Engineer: The target is a SprT-like domain-containing protein from Sphingobacteriales, possibly just one domain of it. Its sequence is: MRKQPAKMVKPANPKMDKTLKQKYKEDFAALTTLVNSFDPCGLIGSGAPPDEYDCLTHKLLSAVYNKKTLQELKDLVLHELTHHFAVLPDTATLEEPVKSRFYNNLNNLLAALENKFY

The binder is an antibody Fv, with heavy (HC) and light (LC) chains each numbered sequentially. It starts as: VH: EVQLVESGGGLVKPGGSLRLSCAASGFTFSDVRMNWVRQAPGKGLEWVGRIRSKAYGGPTDYAAPVKGRFTISRDDSKNTLYLQMNSLKSEDTAVYYCTTGDLRSPGQSYFAYWGQGTLVTVSS VL: QSVLTQPPSVSGAPGQRVTISCTGSSSNIGGLVLVYWYQQLPGTAPKLIIYGNYKRASGVPDRFSASKSGPSASLAITGLQAEDEADYYCQSPGDKGTPSPVFGTGTKVTVL

Where is the site?

Analyst: It covers helices and loops around target residues 40 to 55 and 81 to 94, including acidic D51, E52 and D54 and nonpolar L43, F85 and V87. Every structure and outcome here is computed, with no binding measurements behind it.

Engineer: What does G to L at HC position 107 do?

Analyst: It is predicted to destabilize the complex severely. The CDR-H3 glycine only grazes target D51 and E52, and the mutant cannot be placed reliably. The loop may need glycine's small size or flexibility.

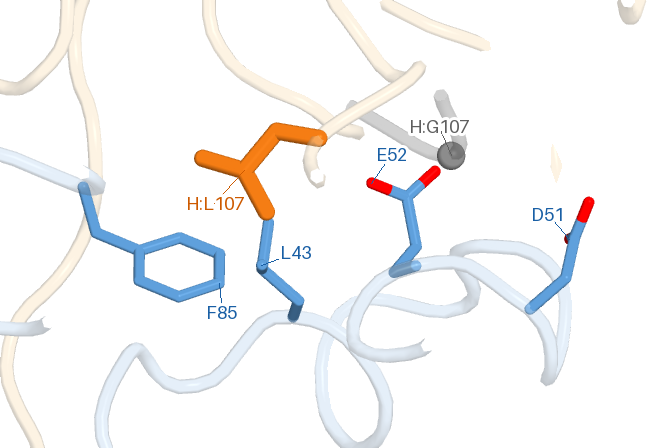
HC G to L at position 107, overlaid on the earlier pose near target D51 and E52, with the old side chain gray, the new orange and the target blue. These views use one predicted model apiece and draw its polar contacts as dashes; the text goes by what most predictions agree on, which may be fewer bonds.

Engineer: And Y to S at LC position 36, with Y to F at LC position 54?

Analyst: Predicted affinity falls steeply. LC Y36 skims target L43, while LC Y54, in CDR-L2, hydrogen-bonds to the target's T82 backbone and rests against A86, L88 and P89. Phenylalanine lacks that hydroxyl and serine removes a ring, but no dependable pose emerges, and either could be responsible.

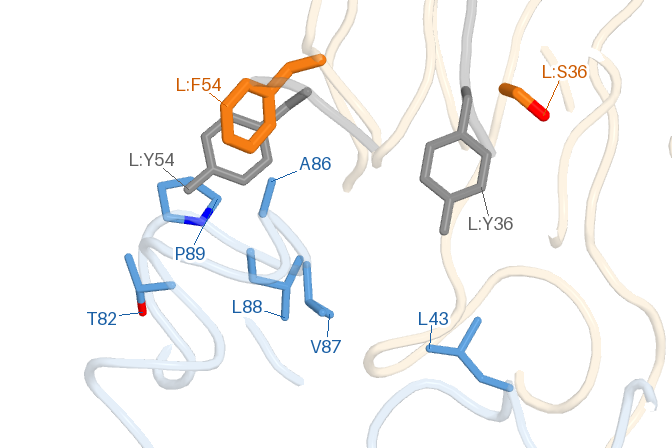
LC Y to S at position 36 and Y to F at position 54, with target L43, T82 and L88.

Engineer: What about S to E at HC position 109?

Analyst: That mutant scores far below the current lead, with its placement uncertain. The serine hydrogen-bonds to target E52, so a glutamate probably sets one negative charge against another.

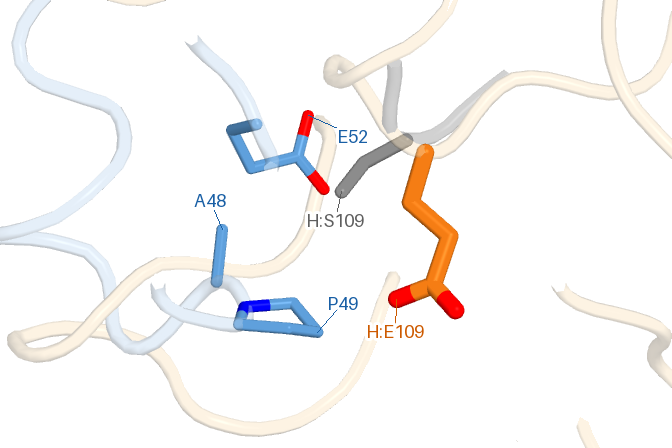
HC S to E at position 109, overlaid on the earlier pose near target P49 and E52.

Engineer: Suppose we combine Y to D at HC position 56 and Y to K at LC position 54?

Analyst: The pair is predicted to weaken binding greatly, and yields no trustworthy pose. HC Y56 lies against target D51 and hydrogen-bonds to D54, where aspartate could be repelled. Lysine also removes the LC ring from its nonpolar patch, so the cause is unresolved.

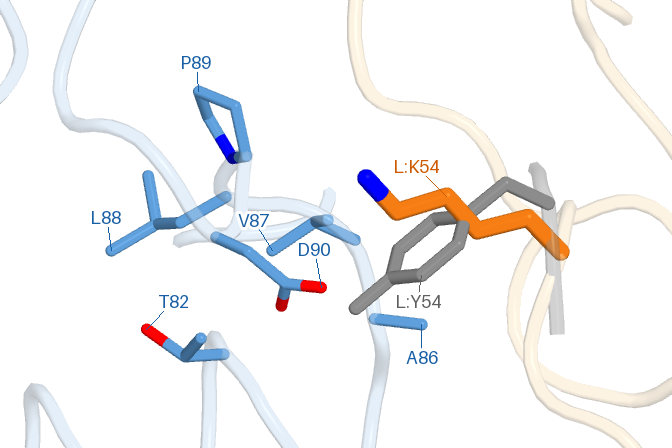
LC Y to K at position 54, with target T82, A86, L88 and P89.

Engineer: How about R to K at HC position 52, plus G to Y at HC position 107?

Analyst: Predicted affinity decreases sharply, again without a reliable pose. HC R52 touches target P49 and forms a salt bridge with D51. Lysine keeps the charge with less reach, and tyrosine may crowd CDR-H3 as leucine might have.

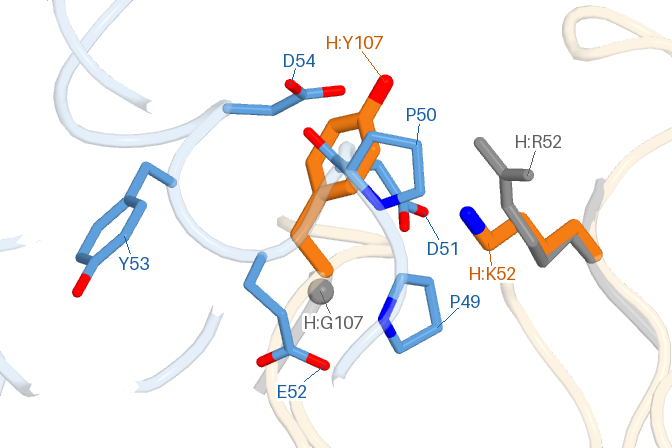
HC R to K at position 52 and G to Y at position 107, overlaid on the earlier pose near target P49, D51 and E52.

Engineer: What happens with Q to L at HC position 108 and L to P at LC position 34?

Analyst: Together they are predicted to stabilize the complex substantially, making this the current lead. HC Q108 touches target F85 and hydrogen-bonds through its backbone to E52. Leucine gives up that bond but nestles against both H84 and F85, plausibly a better match for their rings. The LC proline keeps target L43 and V87, loses C41, and may stiffen CDR-L1. Elsewhere, LC P93 gains target S46 and LC N53 loses a bond to V87. Neither mutation can be credited alone.

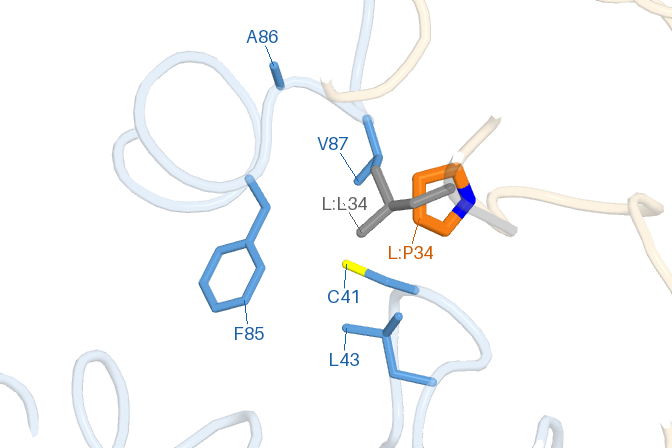
LC L to P at position 34, with target C41, L43 and V87.

Engineer: And P to V at LC position 101?

Analyst: Predicted affinity rises, so the current lead now carries this mutation too. Neither residue makes steady contact with the target, suggesting an indirect effect through CDR-L3. LC V33 gains a backbone hydrogen bond with target C41 and HC R52 settles against D51, although LC L32 loses target F102 and LC P93 loses S46.

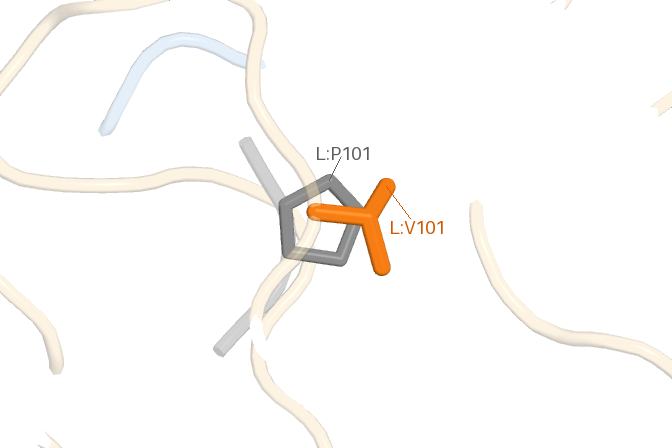
LC P to V at position 101, with no target residue close enough to show.

Engineer: What of L to Y at HC position 108, with Y to V at LC position 54?

Analyst: This scores well below the current lead. The new HC tyrosine hydrogen-bonds to target H84 but loses leucine's contacts with E52 and F85. LC Y54 bonds to the target's T82 and L88 backbones and covers A86 through P89, whereas valine merely brushes A86. Both losses could contribute.

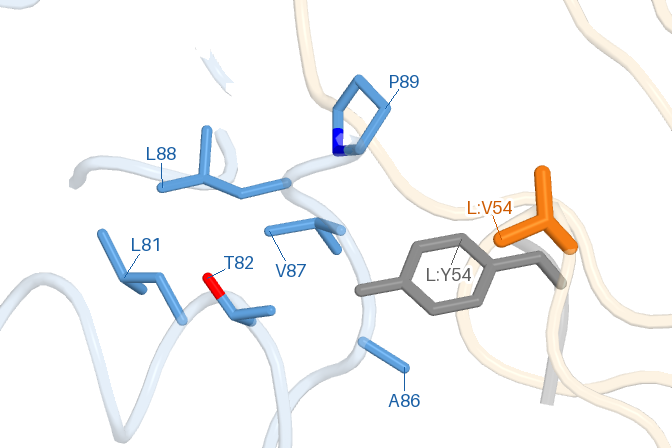
LC Y to V at position 54, with target T82, A86, L88 and P89.

Engineer: How does S to G at HC position 109 fare alongside D to E at LC position 95?

Analyst: Predicted affinity falls a long way. Glycine keeps the backbone bond to target E52 but loses serine's side-chain bond, while LC E95 preserves the backbone bond with target S46. The missing hydroxyl is a plausible cause, though it isn't isolated, and LC V33 also loses its bond to target C41.

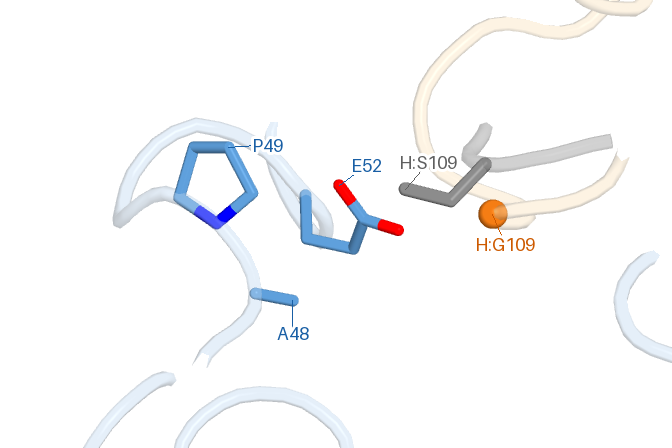
HC S to G at position 109, with target A48, P49 and E52.

Engineer: What about G to K at HC position 107?

Analyst: It is predicted to weaken binding. Lysine reaches target D51 and D54, beyond glycine's light touch on E52, but forms no salt bridge, and neighboring HC P106 loses D54. Even a complementary charge apparently cannot make up for replacing this glycine.

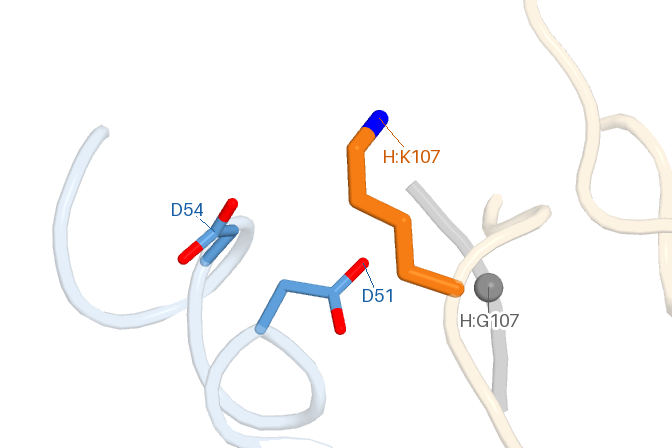
HC G to K at position 107, with target D51 and D54.

Engineer: And G to Q at LC position 97?

Analyst: Predicted affinity decreases. The glycine makes a backbone hydrogen bond with target S46, while glutamine has no lasting contact. CDR-L3 may need glycine's conformational freedom to present that bond.

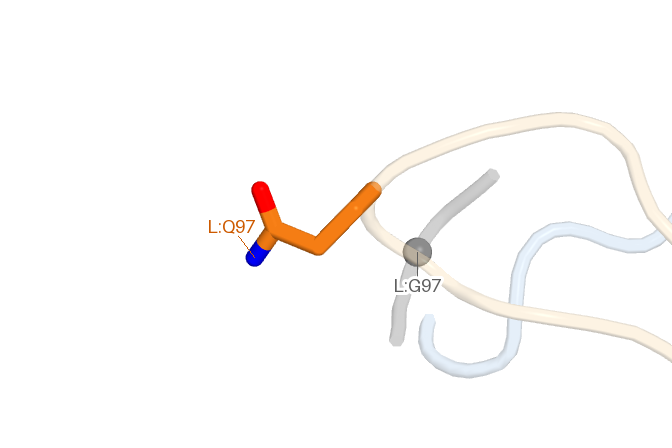
LC G to Q at position 97, with the old binder overlaid on the new pose and no target residue close enough to show.

Engineer: What does R to I at HC position 33 do?

Analyst: The mutation is predicted to destabilize the complex considerably. This CDR-H1 arginine lies against target P49 and forms salt bridges with D51 and E52. Isoleucine, short and uncharged, keeps none of that, which likely explains the drop.

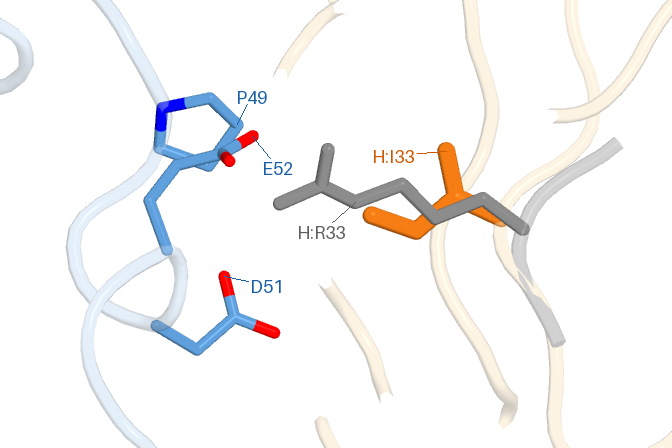
HC R to I at position 33, with target P49, D51 and E52.

Engineer: How about P to V at LC position 99?

Analyst: It scores below the current lead. Both residues only graze target G47, so local contacts don't explain it. Farther away, HC L108 loses target H84.

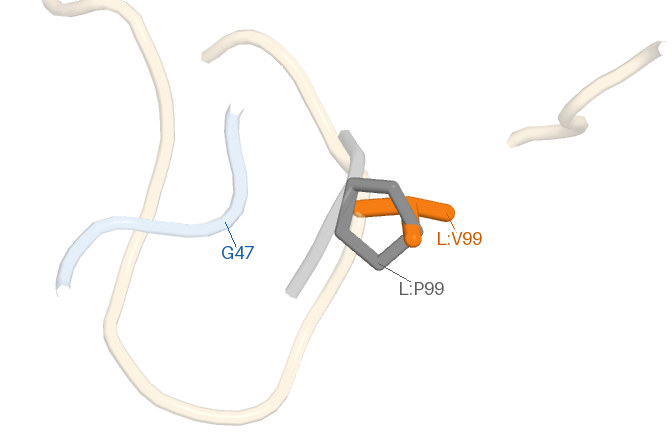
LC P to V at position 99, with target G47.

Engineer: And L to V at HC position 108, with G to P at LC position 94?

Analyst: Predicted affinity falls markedly. The shorter valine keeps target F85 but loses E52 and H84. LC G94 skirts target S46, G47 and A48, while proline brushes only S46 and may reshape CDR-L3. Their shares can't be separated.

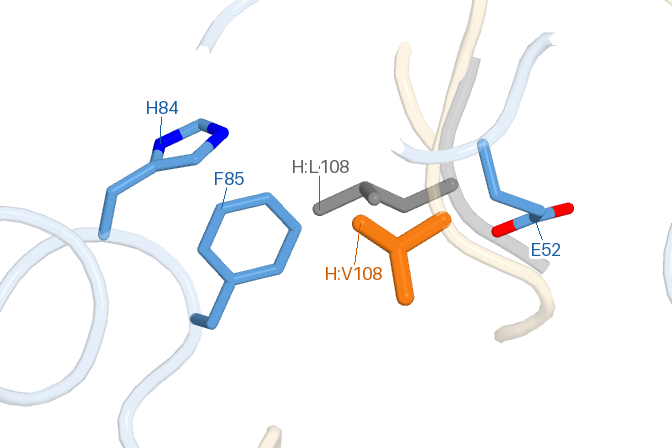
HC L to V at position 108, with target E52, H84 and F85.

Engineer: What about P to L at LC position 93?

Analyst: That is predicted to weaken binding greatly. Leucine keeps proline's contact with target L43 and adds S46, but LC Y54 loses its hold on target T82 and A86. The larger residue may shift how the whole Fv sits.

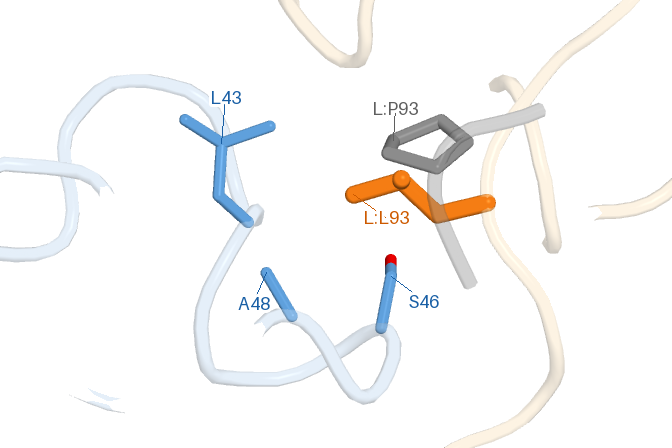
LC P to L at position 93, with target L43, S46 and A48.

Engineer: Suppose we pair L to R at HC position 108 with Y to F at LC position 54?

Analyst: The mutant scores far below the current lead. Arginine hydrogen-bonds to target H84 but gives up E52 and F85. Phenylalanine stays against target V87, L88 and P89, yet loses A86 and the bonds to T82 and L88. Either mutation could account for the decline.

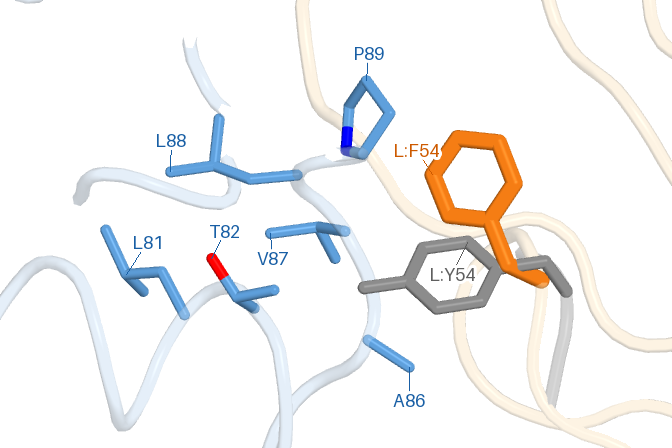
LC Y to F at position 54, with target T82, V87, L88 and P89.

Engineer: And Y to W at LC position 51, with G to F at LC position 52?

Analyst: Predicted affinity decreases steeply, and no credible pose remains. Framework LC Y51 lightly touches target H83, H84 and A86, and LC G52 skims F85 and A86. There may be no room for the added bulk.

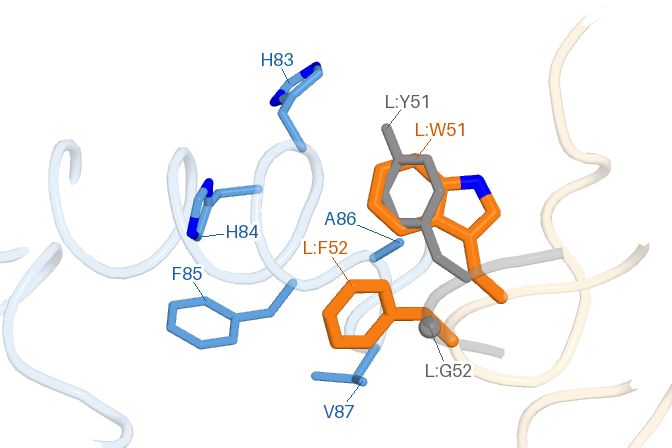
LC Y to W at position 51 and G to F at position 52, with target H83 through V87.

Engineer: Which design comes out best overall?

Analyst: The one with Q to L at HC position 108, L to P at LC position 34 and P to V at LC position 101. It scores far above the start, with a confidently predicted interface. Its sequence is: VH: EVQLVESGGGLVKPGGSLRLSCAASGFTFSDVRMNWVRQAPGKGLEWVGRIRSKAYGGPTDYAAPVKGRFTISRDDSKNTLYLQMNSLKSEDTAVYYCTTGDLRSPGLSYFAYWGQGTLVTVSS VL: QSVLTQPPSVSGAPGQRVTISCTGSSSNIGGLVPVYWYQQLPGTAPKLIIYGNYKRASGVPDRFSASKSGPSASLAITGLQAEDEADYYCQSPGDKGTPSVVFGTGTKVTVL

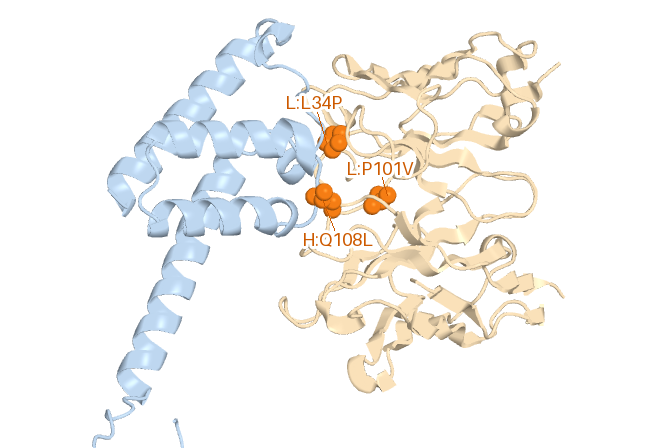
The final complex, with the target pale blue, the binder pale orange and the changed side chains as orange spheres.

Engineer: So what does this target want from a binder?

Analyst: At the target's acidic patch, the predictions favor positive charges and hydrogen-bond donors: HC R33 for D51 and E52, HC R52 for D51, HC S109 for E52 and HC Y56 for D54. On its less polar surface, they favor HC L108 against H84 and F85, LC P34 against L43 and V87, and LC Y54 across A86 to P89, bonding to the target backbone. Of these, HC positions 52, 56 and 108 and LC positions 34 and 54 change only in pairs, so their individual worth is less certain.

They also favor loops that pair backbones with target C41, S46 and A86, apparently helped from a distance by LC V101. They disfavor acidic residues facing the acidic patch, replacing the glycines at HC 107 and LC 97, and replacing the prolines at LC 93 and 99, even when the substitute adds a contact.